User: The target is a GTA-gp10 family protein from Pelagibacterium, possibly a single domain of it: MAIPTKGEHTVTVGAGEFTLAFTLGACAAIEGQFEGRGLQSILADVQGDDPKVTTLLVIIWAGLKKHHSLTLDEVGDLVTMEEAPLWGEAIAKGLASGSSEARGEANPRKAAKAR
The starting design is a 63-residue minibinder: HKTKQEEFEEKFERYERRFHRSRKRYLEVGKTKENLKQLWKDGWDLIEVALNGLLDGMADAAN
Where do they meet?

Expert: The binder lays two helices against a mostly helical site. Its first helix follows the target from Pro85 to Arg103. Its second runs beside that stretch and also reaches a nonpolar patch around target Leu39, Leu43 and Leu56. All structures and outcomes here are computed predictions, not assay measurements.

User: In the binder's second helix, Leu46 rests against target Glu89 and Ala92, and Gly57 grazes target Ser99, Ala102 and Arg103. Which way would Leu46→Asn + Gly57→Met move binding?

Expert: Sharply downward, by prediction. No reliable bound arrangement emerges, so there are no new contacts to read, and this variant alone cannot separate the two mutations.

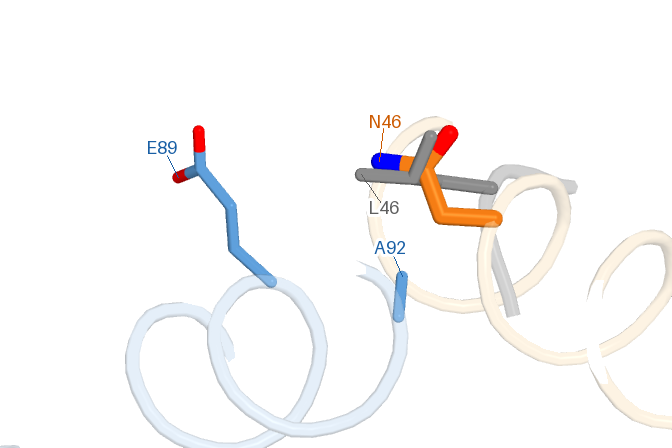
Leu46→Asn with target Glu89 and Ala92, showing the old side chain in gray, the new one in orange and target residues in blue. Throughout, dashed lines are the polar contacts of just the one model drawn; the text counts only contacts that most of the models share.

User: Binder Asp56, also in the second helix, only brushes target Arg103. Does Asp56→Gln make a better binder than the parent sequence?

Expert: No, they are predicted to be on par. The glutamine finds no lasting contact with the target, and the aspartate's charge appears to add little.

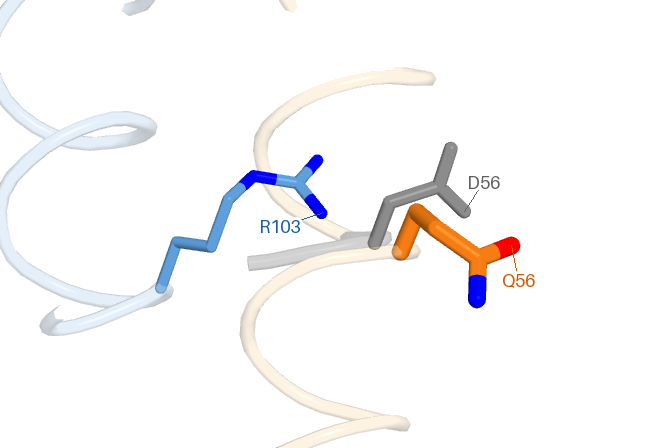
Asp56→Gln with target Arg103.

User: Binder Asp56 and Gly57 both lie at the fringe of target Arg103. What's the likely effect of Asp56→Glu + Gly57→Val?

Expert: Likely no real change in binding. Glu56 forms a salt bridge with target Arg103, and Val57 meets target Ser99, Ala102 and Arg103. These added contacts bring no net predicted gain, so the parent sequence stays.

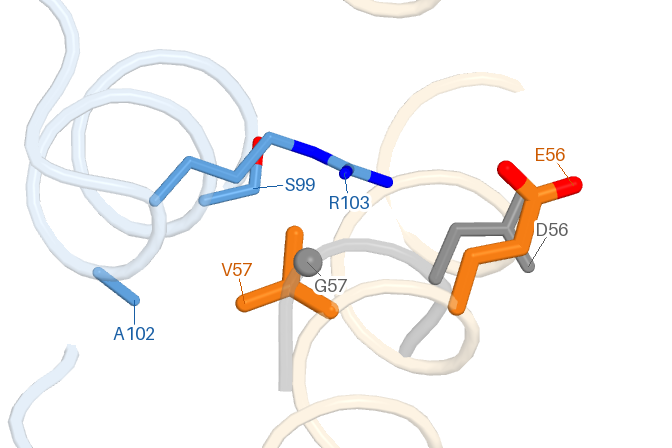
Asp56→Glu + Gly57→Val with target Ser99, Ala102 and Arg103.

User: His20, in the binder's first helix, hydrogen-bonds to target Glu89. Is His20→Lys an improvement or a regression?

Expert: Neither; its predicted binding is on par. Despite its positive charge, the lysine hardly reaches target Glu89, which suggests the hydrogen bond is dispensable.

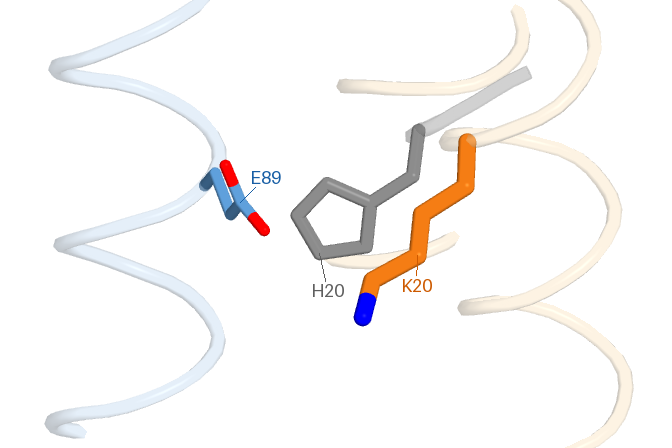
His20→Lys with target Glu89.

User: Back to binder Leu46, against target Glu89 and Ala92. In what direction, if any, would Leu46→Asn alone move binding?

Expert: Far downward in the predictions, again with no dependable model of the complex. This mutation is enough to account for the earlier paired loss. Leucine probably supplies a nonpolar cover for target Ala92 that the shorter, polar asparagine cannot, and asparagine also suits helices less well.

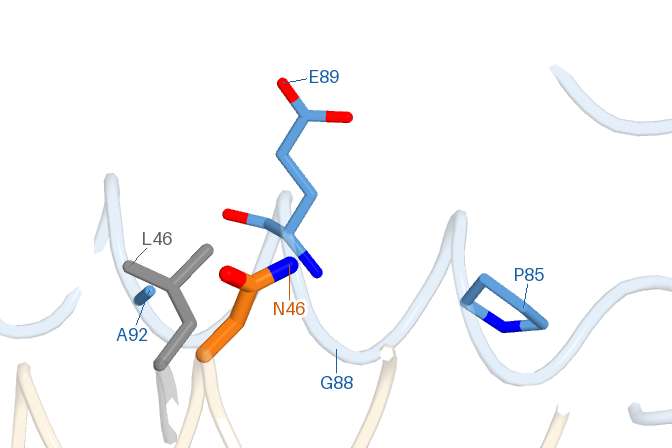
Leu46→Asn with target Pro85, Gly88, Glu89 and Ala92.

User: Binder Gly57 makes only glancing contact with target Ser99, Ala102 and Arg103. Is the Gly57→Ala variant the better binder?

Expert: Yes, it is predicted to be, and it becomes the parent sequence. The methyl group settles against target Ser99 and Arg103, and binder Gln5 now leans on that arginine too. Alanine plausibly fills a small gap while steadying the helix more than glycine does.

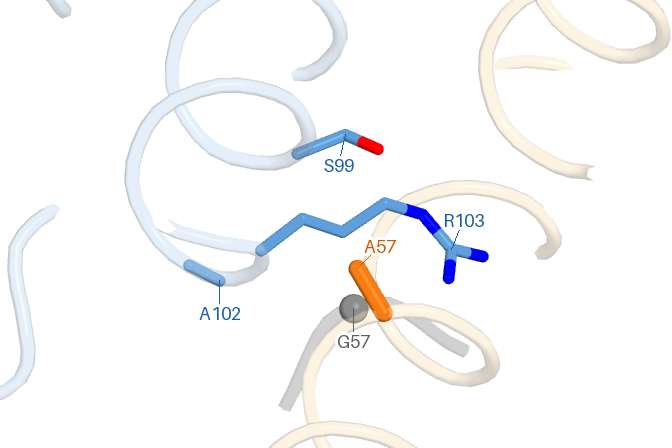
Gly57→Ala with target Ser99, Ala102 and Arg103.

User: Binder His20 still hydrogen-bonds to target Glu89. What's the likely effect of His20→Lys now that Ala57 is present?

Expert: Likely no real change. Once more the lysine only skims target Glu89, and the histidine is kept.

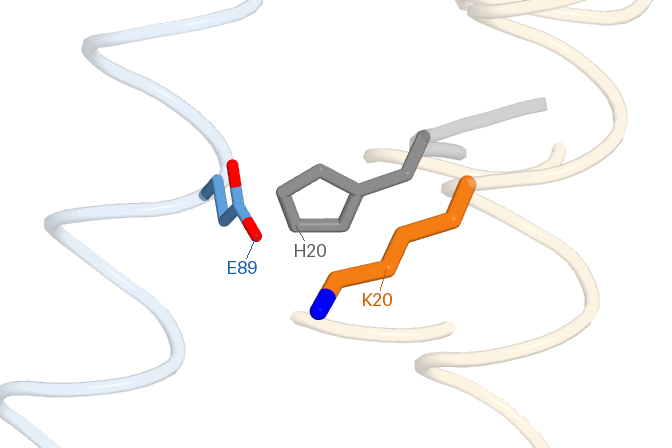
His20→Lys with target Glu89.

User: Binder Ala57 sits against target Ser99 and Arg103. Is Ala57→Met an improvement or a regression?

Expert: A predicted regression. Methionine touches target Ala102 and Arg103 but gives up Ser99. The long side chain may be too large for the space that alanine fits.

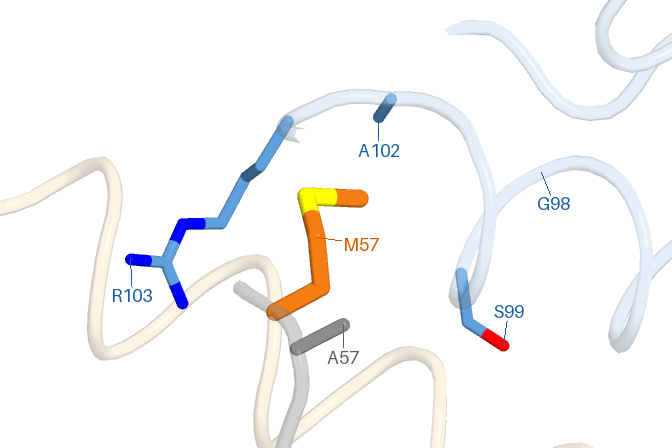
Ala57→Met with target Gly98, Ser99, Ala102 and Arg103.

User: Gly43, in the binder's second helix, has no persistent contact with the target. Which way would Gly43→Leu move binding?

Expert: Upward, by prediction, and Leu43 joins Ala57 in the parent sequence. The leucine lies over target Gly88, and binder Gln5 and Phe8 both pick up target Ser99. Glycine leaves the target's backbone exposed, so leucine probably fills a hollow there, besides favoring the binder's helix.

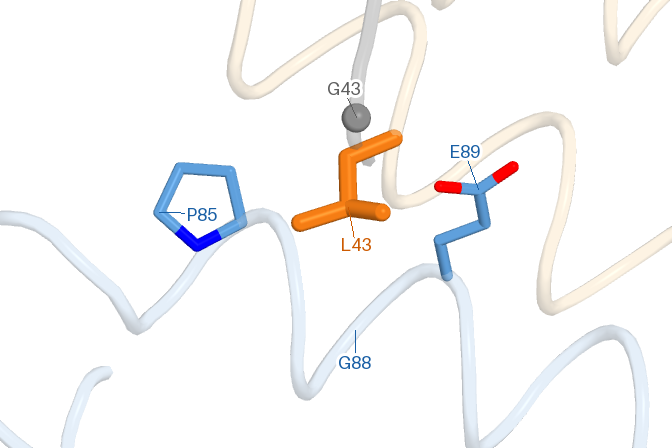
Gly43→Leu with target Pro85, Gly88 and Glu89.

User: Glu13, in the binder's first helix, makes no lasting target contact. Does Glu13→Asp give a better binder?

Expert: No, the two are predicted to be on par. Aspartate keeps the charge and likewise stays out of the interface.

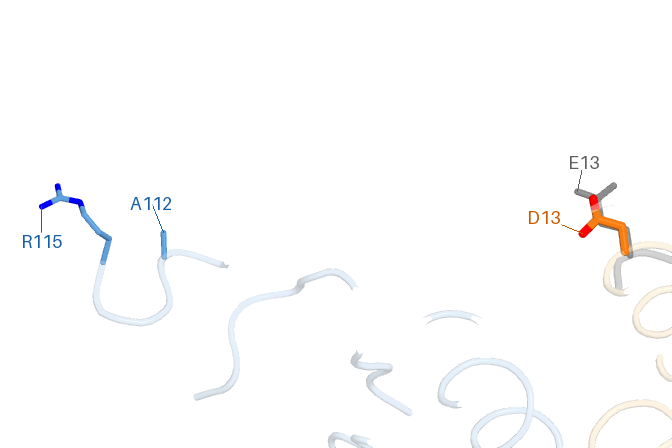
Glu13→Asp with target Ala112 and Arg115.

User: Binder Ala57 touches target Ser99 and Arg103. What's the likely effect of Ala57→Glu?

Expert: Likely a loss in binding. Glutamate keeps those contacts and forms a salt bridge with target Arg103, but binder Asp60 loses its own bridge to that arginine, and binder Gln5 loses its hydrogen bond to target Ser99. The new bridge seems merely to replace an existing one, while putting a long side chain where a small one fits better.

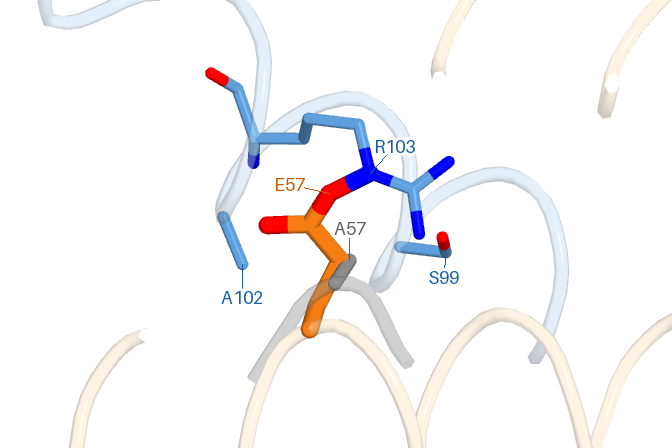
Ala57→Glu with target Ser99, Ala102 and Arg103.

User: Ala50, in the binder's second helix, nestles against target Ala92 and Leu95. Is Ala50→Trp an improvement or a regression?

Expert: A large predicted regression, with no trustworthy placement of the binder. The helices probably approach too closely here to admit tryptophan's bulky ring.

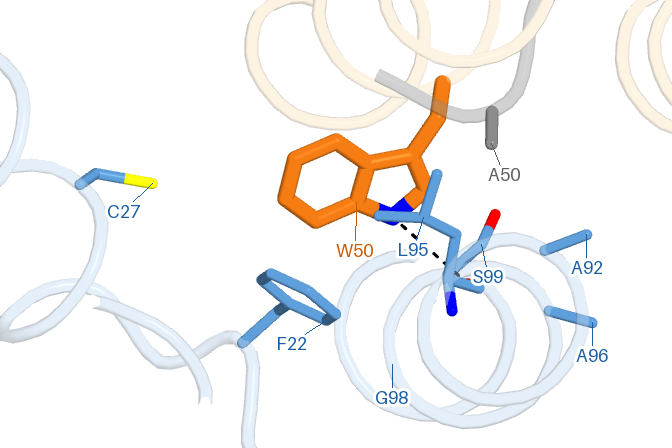
Ala50→Trp with target Phe22, Cys27, Ala92, Leu95, Ala96, Gly98 and Ser99.

User: Binder Leu43 covers target Gly88, and binder Leu51 contacts target Leu39, Leu43 and Leu95. In what direction would Leu43→His + Leu51→Phe move binding?

Expert: Downward, according to the prediction. His43 reaches target Leu56 and Pro85 as well as Gly88, and Phe51 keeps the same partners, but binder Gln5 and Phe8 let go of target Ser99. Histidine may be too polar for its spot, or phenylalanine too bulky; neither is tested alone.

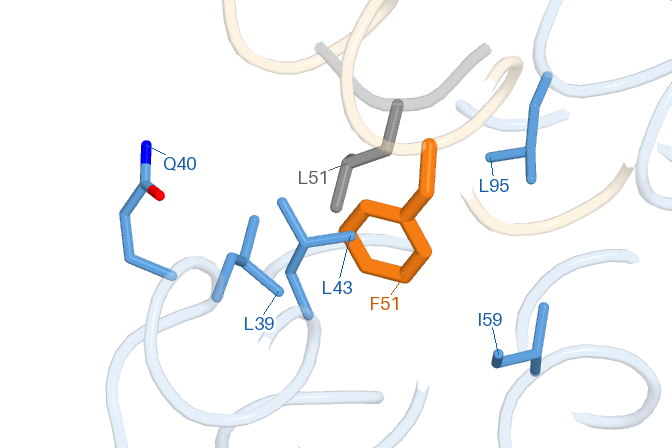
Leu51→Phe with target Leu39, Gln40, Leu43, Ile59 and Leu95.

User: In the binder's first helix, Glu16 forms a salt bridge with target Lys93 but lies near the like-charged target Glu89. In the second, Leu54 touches target Gly98. Is Glu16→Leu + Leu54→Phe a better binder than the parent sequence?

Expert: Yes, it is the better binder by prediction, and both mutations are carried forward. Leu16 lies along target Glu89 and Lys93, while Phe54 spans target Cys27, Leu95 and Gly98. Binder Lys37 also gains a salt bridge to target Asp49. Relief of charge repulsion and fuller nonpolar packing are both plausible reasons, but the credit cannot be divided.

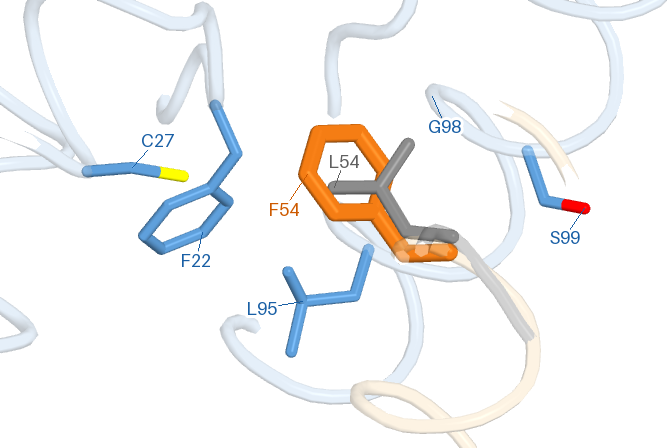
Leu54→Phe with target Phe22, Cys27, Leu95, Gly98 and Ser99.

User: Phe12, in the binder's first helix, covers target Ala92, Lys93 and Ala96. What's the likely effect of Phe12→Arg?

Expert: Likely a loss in binding. Arginine holds only target Ala96, and nearby binder Phe8 comes away from target Ala96 and Ser99. A flat nonpolar ring probably suits these alanines better than a flexible side chain carrying the same charge as target Lys93.

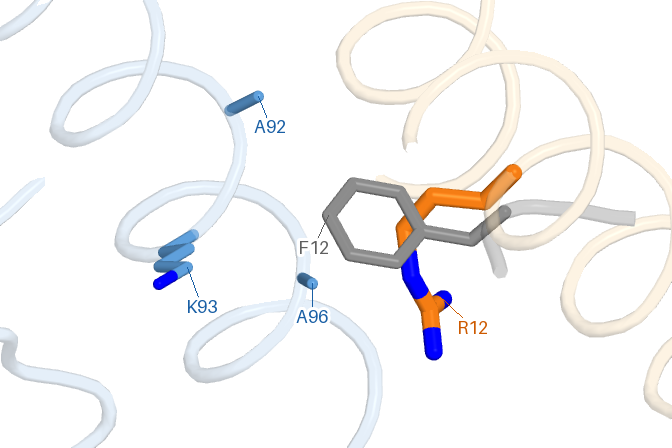
Phe12→Arg with target Ala92, Lys93 and Ala96.

User: Binder Glu13 remains clear of the target. On the current parent sequence, is Glu13→Asp an improvement or a regression?

Expert: Neither; it is again expected to perform on par. The aspartate makes no stable target contact either.

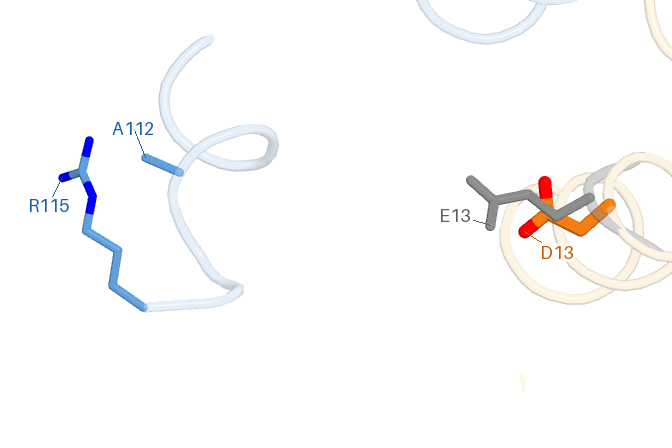
Glu13→Asp with target Ala112 and Arg115.

User: Binder Phe12 lies on target Ala92, Lys93 and Ala96, and binder Asp60, near the end of the second helix, forms a salt bridge with target Arg103. Which way would Phe12→Trp + Asp60→Gln move binding?

Expert: Steeply downward, by prediction. Trp12 keeps the same partners, but binder Leu16 loses target Glu89 and Lys93, and Gln60 only brushes target Arg103. The larger ring may displace its neighbor, the missing bridge may matter, or both.

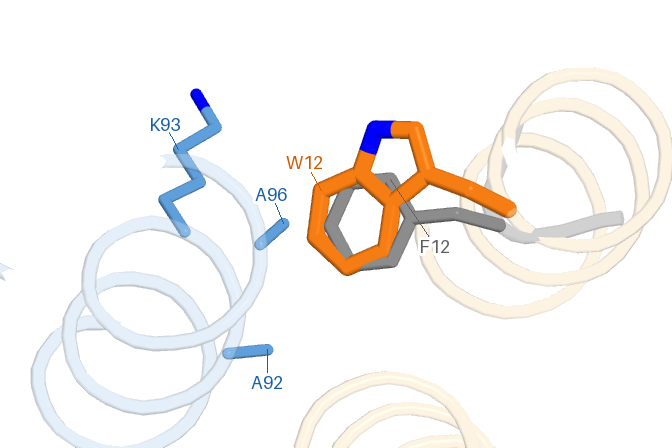
Phe12→Trp with target Ala92, Lys93 and Ala96.

User: Which design is best overall?

Expert: The one carrying Glu16→Leu + Gly43→Leu + Leu54→Phe + Gly57→Ala. It is predicted to bind far better than the starting design, with a confidently modelled interface.
Its sequence is: HKTKQEEFEEKFERYLRRFHRSRKRYLEVGKTKENLKQLWKDLWDLIEVALNGFLDAMADAAN

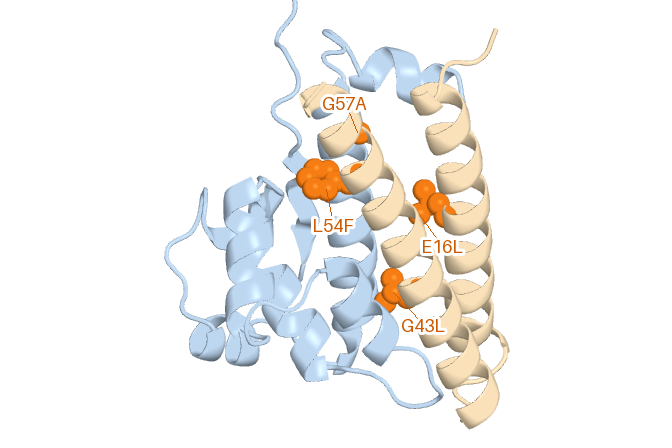
The whole final complex, with the target in pale blue, the binder in pale orange and side chains that differ from the start as orange spheres.

User: What does this target want from a binder?

Expert: The predictions favor nonpolar side chains sized to fit along the target helix from Gly88 to Ser99. On the binder, that means leucine at 43 over target Gly88, leucine at 46 against target Ala92, and phenylalanine at 12 across target Ala92, Lys93 and Ala96. Binder Leu16 and Phe54 are favored as a pair. Binder positions 50 and 57 do best with alanine, probably because space is tight.

Binder Trp40, Trp44 and Leu51 cover the adjoining nonpolar patch, while binder Gln5 and Asp60 make polar contacts with target Arg103, though none of these is mutated alone. The substitutions tried at binder positions 13, 20 and 56 make little predicted difference.

The predictions argue against asparagine at binder position 46, arginine at 12, tryptophan at 50, and methionine or glutamate at 57. They also disfavor His43 with Phe51, and Trp12 with Gln60. Neither variant that places a glutamate against target Arg103 improves predicted binding, so close nonpolar fit looks a better guide here than added charge pairs.